# Antibody Fv against a molybdenum-pterin binding domain protein

The target is a molybdenum-pterin binding domain-containing protein from Campylobacterales.

Target sequence: MNKLEAKVLKIKSKESLNLVSFSFNSKTLSMISLDLNEEIKEQKKVLLSVKPTNITLAKNFEGFLSSSNRLLGKIANIEIGELLSSVTCDVDGTFIEAIITTNSLEQMNLALEEEIILLFKASDLAILEVLND

Starting antibody Fv, heavy chain and light chain, each numbered sequentially: VH: DVQLQESGPSLVKPSQTLSLTCSVTGDSVEDEKWSWIRKFPGNRLEYMGYVGLFNETGYNPSLKSRISITRDTSKNQYYLDLNSVTTEDTATYYCANNSLDYWGQGTLVTVSA VL: DIVLTQSPATLSVTPGNSVSLSCRASQSIYTVLHWYQQKSHESPRLLIKYASYLQSGIPSRFRGRGRGTRFRLSINSVETEDFGMYFCQQTVKFPKTFGGGTKLEIK

In silico complex, binder last:
């Protein structure tokens, strides 16, 4: 499970549906959530989570993507399994793991120290806990 | 935070199977890869292998077909089985997460007649 | 397998002095080298990942550097709590491998 330290920027709500934005390393991240904890308010520090299997990696891509969350990183490690491979990316000193199929790793020709775009949906981002001061 | 704890026998006879359990709290066994490592007398560390998502495993070739790592997500545990042990398998056994930044306390297993 | 060779095997130091520990890889591992400390009767503790990234809660007197095949761990002004074993570890190629260790002991 990837863990990202962030700060709540804005909360837009309609009934039980909440669209929350966060500041993470000078980038904006978005989360869709139902029934936010009352503790979650603007300027609160939070620990966010995203599953490694929910991260898409992209390089040399042209076009439009609907994924709300986009981070630029550099491949720090590749751990090749028979069917699944782990790609750990350095995003400004925060290390984020993506798990992809080994076939995809090979077809993309991913290499250490290569720049890579990390993509994940607002529905795949969650608040794990509120951080104190 | 993630905590890991090894459990199992401290003494195993040669030719038997060494079986250990790692209990994980603070994280789900289902969502990550989990490792076994051992430290021999003389401070040599050996990475033994892992079990991960969809029960995918990877084993150190040095252990050949003697090793099996399995998991039980309903109990939030994973297991080590090492077959046909000899006195050379005497070591402290650790469970750990994939990045090896969370370790159990370690358990000494002595293989002796 | 990738072999990591640590030197020296034992390093005796008076508290307050600085030391440097060496780890050499049998082939290039880029910066994918991690440093651990293990004190008596404790589990290994991750100090530095990816050659130079100091982990949370680790004192700033620890510093890592290197890339390719040559890596160093420096400890500025060694404290009595620093004595113990130090291991380097690589994750570039399976199986993950550790160095043979350097014992840091009081002079």
């Amino acid at each position: 499970m990837n863990k990202l330290e962030a700060k709540v920027l804005k909360i837009k709500s309609k009934e039980s549906l909440n669209l929350v934005s966060f500041s993470f390393n000078s980038k904006t991240l978005s989360m869709i959530s139902l029934d936010l904890n009352e503790e979650i308010k603007e300027q609160k520090k939070v620990l966010l989570s995203v599953k490694p299997t929910n991260i898409t990696l992209a390089k040399n891509f042209e076009g439009f993507l609907s994924s709300s969350n986009r981070l630029l990183g550099k491949i720090a490690n590749i751990e090749i399994g028979e069917l699944l491979s782990s790609v750990t990316c350095d995003v400004d000193g925060t290390f984020i793991e993506a798990i992809i199929t080994t076939n995809s790793l090979e077809q993309m020709n991913l290499a250490l120290e290569e720049e890579i775009i990390l993509l994940f949906k607002a529905s795949d981002l969650a608040i794990l806990e509120v951080l104190n001061d | 935070d993630v905590q890991l704890q090894e459990s199992g026998p401290s003494l195993v006879k040669p030719s038997q199977t060494l079986s250990l359990t790692c209990s994980v709290t603070g994280d789900s066994v289902e969502d990550e890869k989990w490792s076994w490592i051992r430290k021999f007398p003389g401070n040599r560390l050996e990475y033994m292998g892992y079990v991960g998502l969809f029960n995918e495993t990877g084993y150190n070739p040095s252990l050949k077909s003697r090793i099996s790592i399995t998991r039980d997500t309903s109990k939030n545990q994973y297991y080590l089985d090492l077959n046909s042990v000899t006195t050379e398998d005497t070591a402290t056994y650790y469970c750990a997460n994939n990045s090896l930044d969370y370790w159990g306390q370690g358990t000494l297993v002595t293989v002796s007649a | 397998d990738i072999v990591l060779t640590q030197s020296p095997a034992t390093l005796s130091v008076t508290p307050g002095n600085s030391v440097s520990l060496s780890c050499r890889a049998s082939q290039s591992i880029y910066t994918v080298l991690h440093w651990y400390q293990q004190k008596s009767h404790e589990s290994p503790r991750l100090l530095i990942k990816y050659a130079s990234y100091l982990q949370s809660g680790i004192p700033s007197r620890f510093r890592g550097r290197g890339r390719g095949t040559r890596f160093r761990l420096s400890i500025n002004s060694v404290e009595t709590e620093d004595f113990g074993m130090y291991f380097c570890q690589q994750t570039v190629k399976f199986p993950k491998t550790f160095g043979g260790g350097t014992k840091l002991e009081i002079k």

Everything on this page is computed, structures and effects alike: each effect is read from a structure prediction model's score of the interface, and no experiment has confirmed any of it.

## CDR-H2 and CDR-L2

The first variant carries the heavy-chain mutation F54P in CDR-H2, and the calculation strongly disfavors it. In the parent sequence, Phe54 packs against target Leu84. Proline hardly reaches that leucine, and heavy-chain Glu56 next to it also loses a hydrogen bond to the backbone of target Leu83. The likely reason is the loss of a large aromatic side chain from a greasy contact.

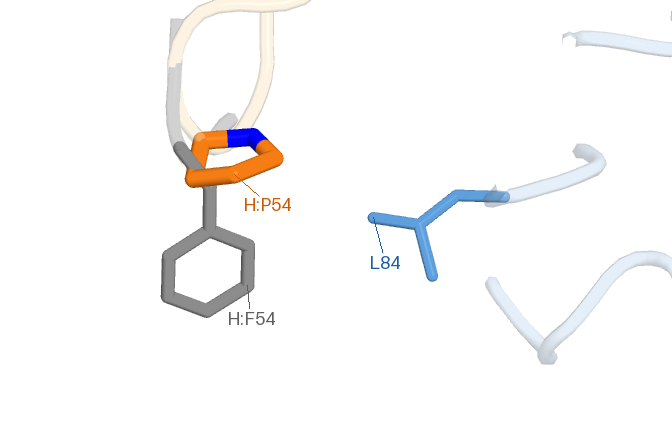
Heavy-chain F54P near target Leu84, with the old side chain in gray, the new one in orange and the target residue in blue. Only one of the repeated predictions is pictured each time, with dashes for its possible hydrogen bonds; the description keeps to bonds found in a majority of the models.

The next variant combines heavy-chain E56R with light-chain Y53P, and predicted binding is greatly reduced. Glu56 hydrogen-bonds to the backbone of target Glu82, Leu83 and Leu84, while light-chain Tyr53 hydrogen-bonds to target Asp90 and packs on target Phe95. The model settles on no reliable placement for either new residue, so there are no new contacts to interpret. Proline cannot offer tyrosine's hydroxyl or aromatic ring, which may contribute, but the pair does not show which mutation does the harm.

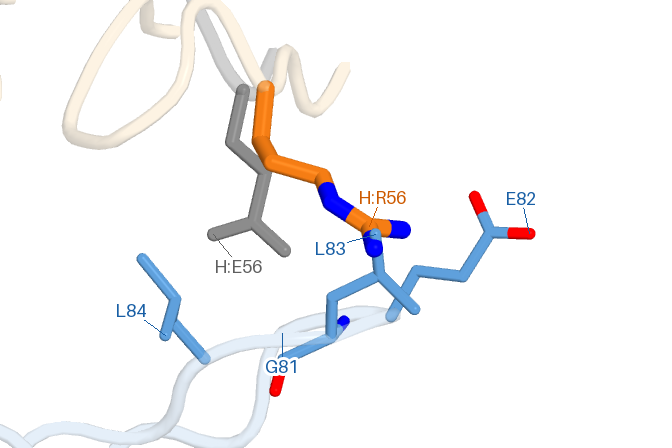
Heavy-chain E56R laid onto the earlier design's pose, with target Gly81, Glu82, Leu83 and Leu84.

## CDR-H1 beside CDR-H2 and CDR-L2

With heavy-chain E32M and Y50L together, predicted binding is essentially unchanged, and the parent sequence stays. Glu32 in CDR-H1 hydrogen-bonds to the backbone of target Met1; Met32 instead packs on target Met1 and Pro52. Tyr50 only grazes target Gly81, and Leu50 has no lasting contact. Exchanging a polar contact for a hydrophobic one may roughly balance out here.

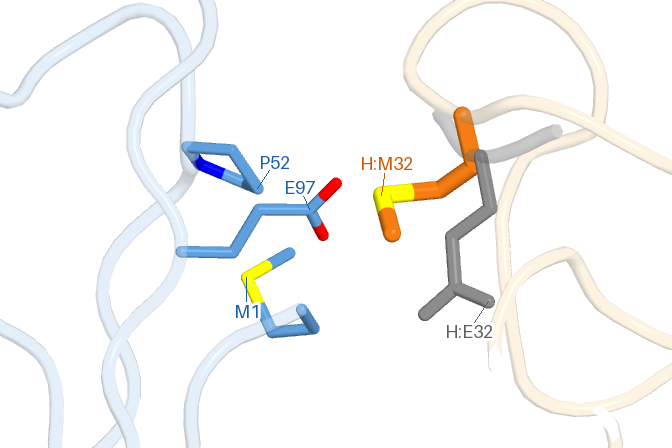
Heavy-chain E32M with target Met1, Pro52 and Glu97.

Heavy-chain E32I is then paired with light-chain Y53V, and the predicted effect is strongly negative. The parent contacts at stake are the hydrogen bond from Glu32 to target Met1, and Tyr53's hydrogen bond to target Asp90 and packing on target Phe95. Neither replacement is placed with confidence. Valine lacks the hydroxyl and ring of tyrosine, a plausible cause, though the blame cannot be divided between the two mutations.

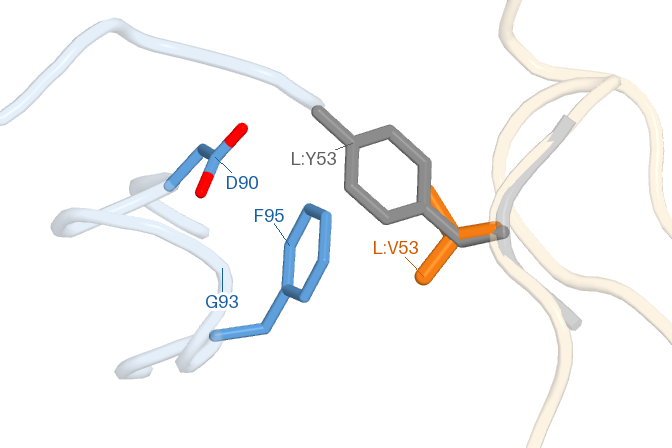
Light-chain Y53V with target Asp90, Gly93 and Phe95.

## The CDR-H1 and CDR-H2 surface

The heavy-chain mutation G52M, made alone, is favored by the calculation and becomes part of the parent sequence. Gly52 has no lasting contact with the target, whereas Met52 packs on target Leu84 and Ile99. Phe54 gives up its packing on Leu84 in this model, and heavy-chain Asp31 gains a salt bridge with target Lys51. The added hydrophobic side chain probably suits this greasy patch.

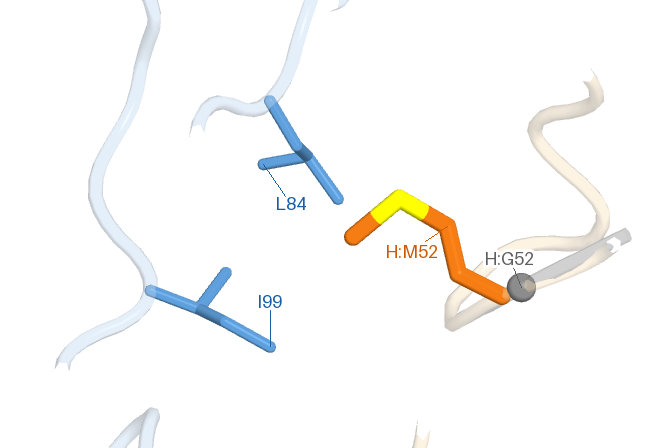
Heavy-chain G52M with target Leu84 and Ile99.

For heavy-chain E32D, predicted binding is about the same, so the mutation is not kept. Glu32 hydrogen-bonds to the backbone of target Met1 and packs on it, yet its negative charge also lies close to that of target Glu97. Asp32 loses both Met1 contacts and remains near Glu97. The contacts alone do not explain why this loss costs so little.

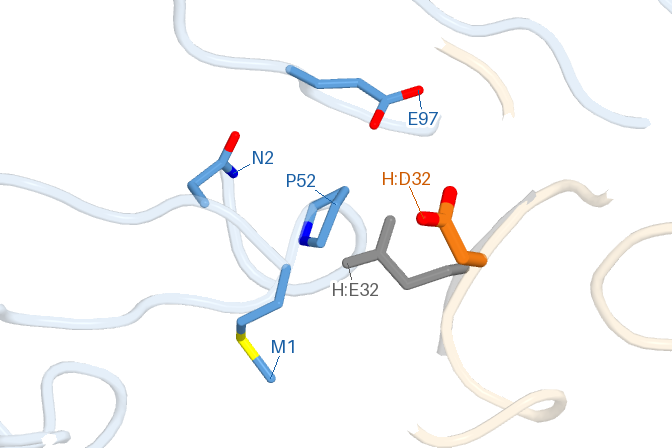
Heavy-chain E32D with target Met1, Asn2, Pro52 and Glu97.

Heavy-chain K33R and L53Q arrive together, and predicted binding is improved; both enter the parent sequence. Arg33 keeps the salt bridge that Lys33 makes with target Glu79, and Gln53 still packs on target Thr53, as Leu53 does. Around them, Phe54 regains its packing on target Leu84, and Asp31 forms a backbone-to-backbone hydrogen bond with target Met1. These neighboring gains may matter more than the mutated residues' own contacts, but the credit cannot be split.

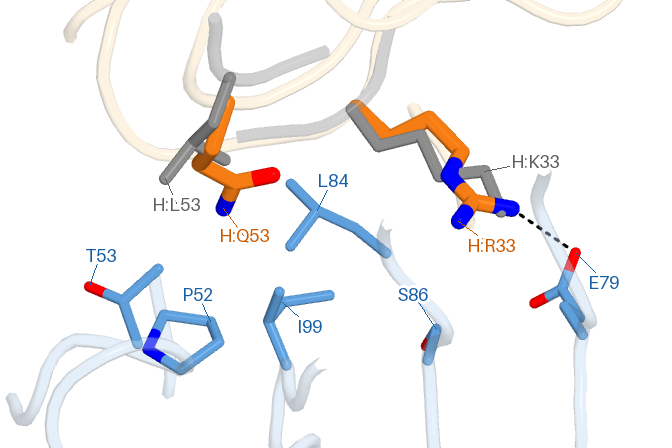
Heavy-chain K33R and L53Q with target Pro52, Thr53, Glu79, Leu84, Ser86 and Ile99.

## CDR-L3 and the light-chain framework

Heavy-chain Q53L, a return to the starting residue, is tested with light-chain T91S, and the calculation finds no real difference. Leu53 packs on target Leu84 instead of target Thr53. Ser91 keeps the backbone hydrogen bond to target Asn77 but loses the one made by the threonine side chain. Heavy-chain Arg33 also exchanges its salt bridge with target Glu79 for a hydrogen bond to that residue's backbone. Gains and losses may simply offset each other.

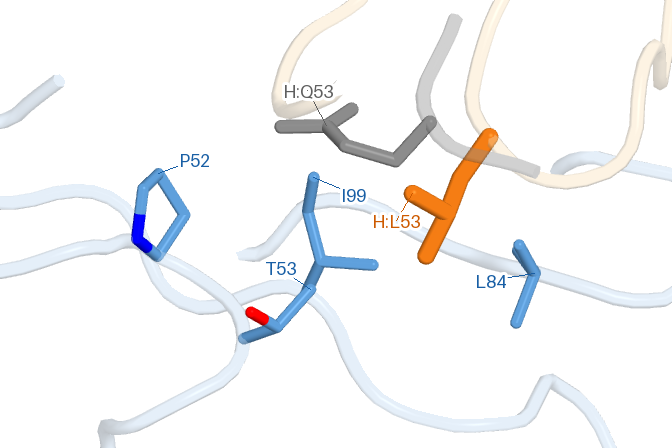
Heavy-chain Q53L with target Pro52, Thr53, Leu84 and Ile99.

Heavy-chain R33K, another return to the starting residue, comes with light-chain K49L, and predicted binding again stays level. Lys33 preserves the salt bridge with target Glu79, as expected when one positive charge replaces another. Leu49 packs on target Phe95 just as Lys49 does, so the contact there seems not to need a charge.

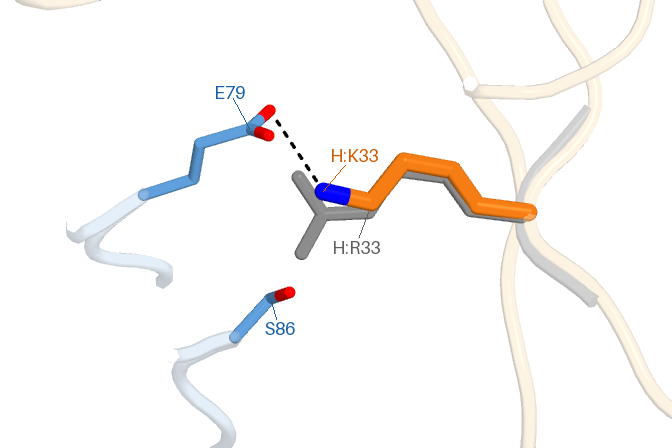
Heavy-chain R33K with target Glu79 and Ser86.

The light-chain mutation V92F leaves predicted binding unchanged. Val92 brushes target Asn77, Ile78 and Leu112, and the larger Phe92 packs properly on Leu112. The extra aromatic contact brings no visible gain, and the contacts do not say why.

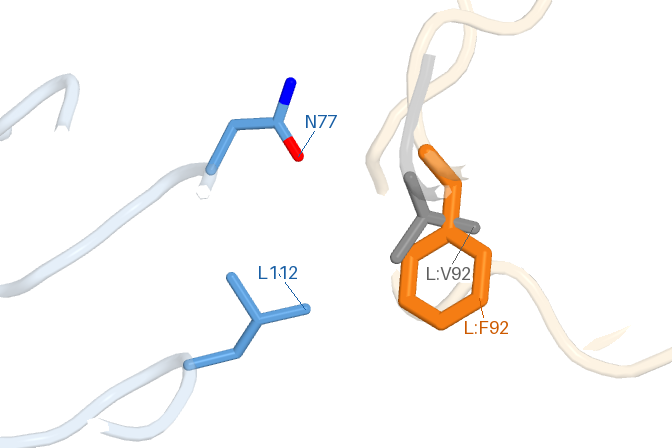
Light-chain V92F with target Asn77 and Leu112.

At the neighboring light-chain position, T91Y is disfavored by the calculation. Tyr91 keeps the backbone hydrogen bond to target Asn77 and packs on target Asn77 and Glu79, but the side-chain hydrogen bond of Thr91 is gone. T91S loses that bond too, without a clear penalty in its pair, so the bulk of tyrosine is the likelier problem.

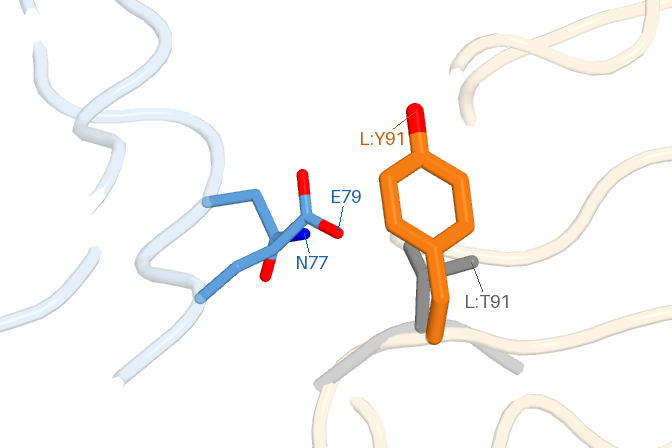
Light-chain T91Y with target Asn77 and Glu79.

## CDR-H2 with CDR-H3, CDR-L1 and CDR-L2

Next come heavy-chain E56Q and N98S, and the predicted effect is positive; both join the parent sequence. Gln56 keeps the hydrogen bonds to the backbone of target Leu83 and Leu84 and still packs on Leu84. Asn98, in CDR-H3, only skims target Glu79 and Glu97, and Ser98 has no steady contact. Glutamine may help by holding its polar contacts without placing a negative charge near target Glu82, although the pair leaves this unproven.

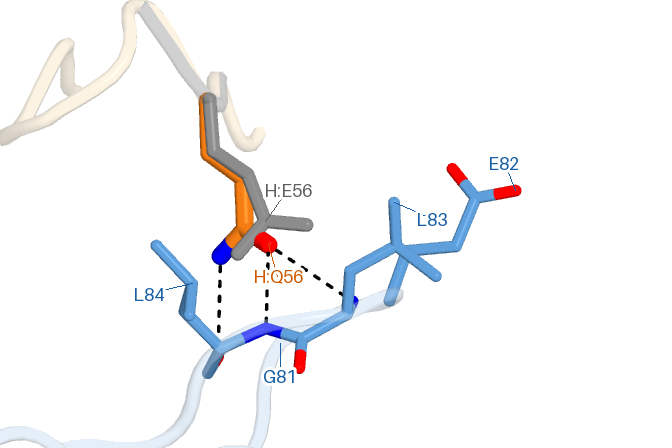
Heavy-chain E56Q with target Gly81, Glu82, Leu83 and Leu84.

Heavy-chain Y50H with light-chain V32I sharply reduces predicted binding. His50 loses the slight touch on target Gly81, while Ile32 keeps Val32's packing on target Asn77 and adds target Leu112. Elsewhere, Phe54 no longer packs on target Leu84, and Asp31 loses its hydrogen bond with target Met1. Those losses fit the result, but which mutation causes them is unclear.

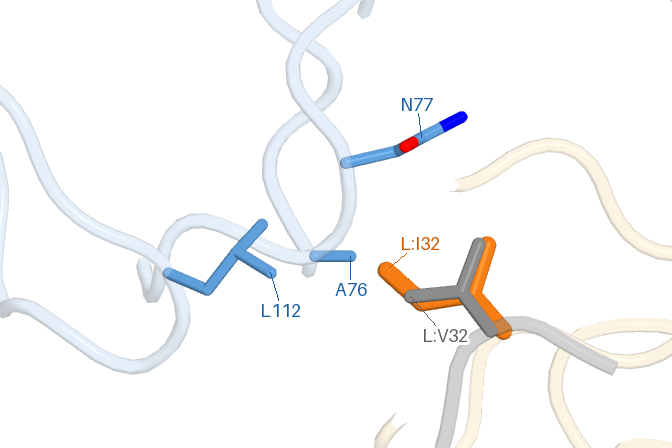
Light-chain V32I with target Ala76, Asn77 and Leu112.

Light-chain V32I appears again, now with heavy-chain F54L, and this variant is also disfavored. Leu54 still packs on target Leu84, and Ile32 again reaches both Asn77 and Leu112. With the listed contacts kept or extended, they do not explain the drop; the loss of Phe54's aromatic ring is one possibility.

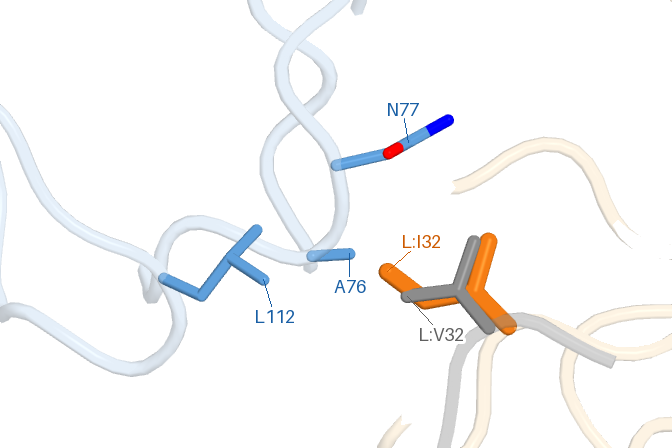
Light-chain V32I, from the variant that also carries F54L, with target Ala76, Asn77 and Leu112.

Heavy-chain Y50R and light-chain Y53E together give a strongly negative predicted effect. Arg50 grazes target Gly81 much as Tyr50 does. Glu53 still packs on target Phe95 but loses the hydrogen bond to target Asp90 and the packing on target Gly93. Putting a negative charge near Asp90 is probably unfavorable, though Y50R may share the blame.

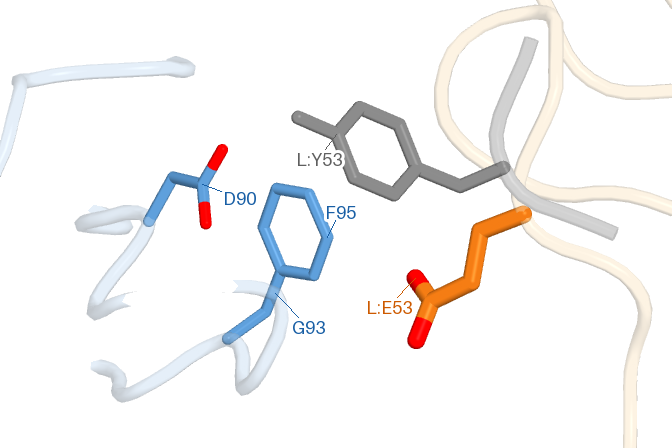
Light-chain Y53E with target Asp90, Gly93 and Phe95.

## The final design

The overall best is the parent sequence carrying heavy-chain K33R, G52M, L53Q, E56Q and N98S, with the light chain unchanged. Its predicted binding is far better than that of the starting design.

Final antibody Fv, heavy chain and light chain: VH: DVQLQESGPSLVKPSQTLSLTCSVTGDSVEDERWSWIRKFPGNRLEYMGYVMQFNQTGYNPSLKSRISITRDTSKNQYYLDLNSVTTEDTATYYCANSSLDYWGQGTLVTVSA VL: DIVLTQSPATLSVTPGNSVSLSCRASQSIYTVLHWYQQKSHESPRLLIKYASYLQSGIPSRFRGRGRGTRFRLSINSVETEDFGMYFCQQTVKFPKTFGGGTKLEIK

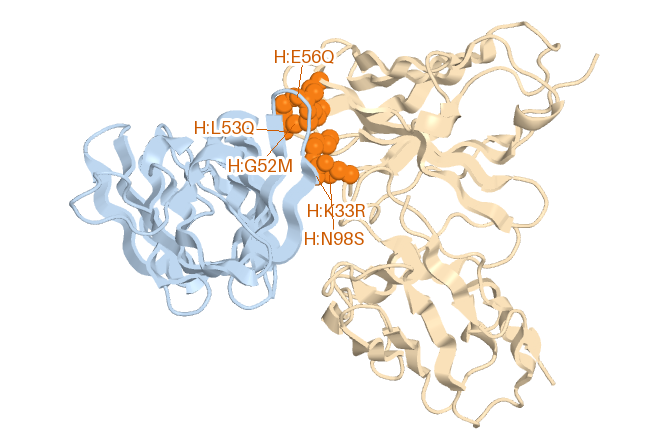
The whole final complex, with the target in pale blue, the binder in pale orange and the side chains that differ from the start as orange spheres.

## What this target wants from a binder

The predictions favor a hydrophobic CDR-H2 against target Leu84 and Ile99. Heavy-chain Met52 has the clearest support, since G52M is tested alone. Phe54 is best left aromatic: proline is clearly disfavored, and the case against leucine is weaker because V32I accompanies it. At position 56, a neutral polar side chain that bonds to the target's backbone looks suitable, with the caveat that E56Q is tested only alongside N98S.

Heavy-chain position 33 calls for a positive charge facing target Glu79, and lysine or arginine seems to serve. Positions 32 and 53 appear tolerant, although E32I remains unresolved.

On the light chain, Tyr53 deserves protection for its contacts with target Asp90 and Phe95. Every variant that replaces it fares far worse, though always with a second mutation. Position 91 favors a small side chain over tyrosine, while filling space at position 92 gains nothing. V32I is best avoided until it is tested alone. Light-chain Lys96 and Arg67, which form salt bridges with target Glu79 and Glu113, are untested and sensibly kept.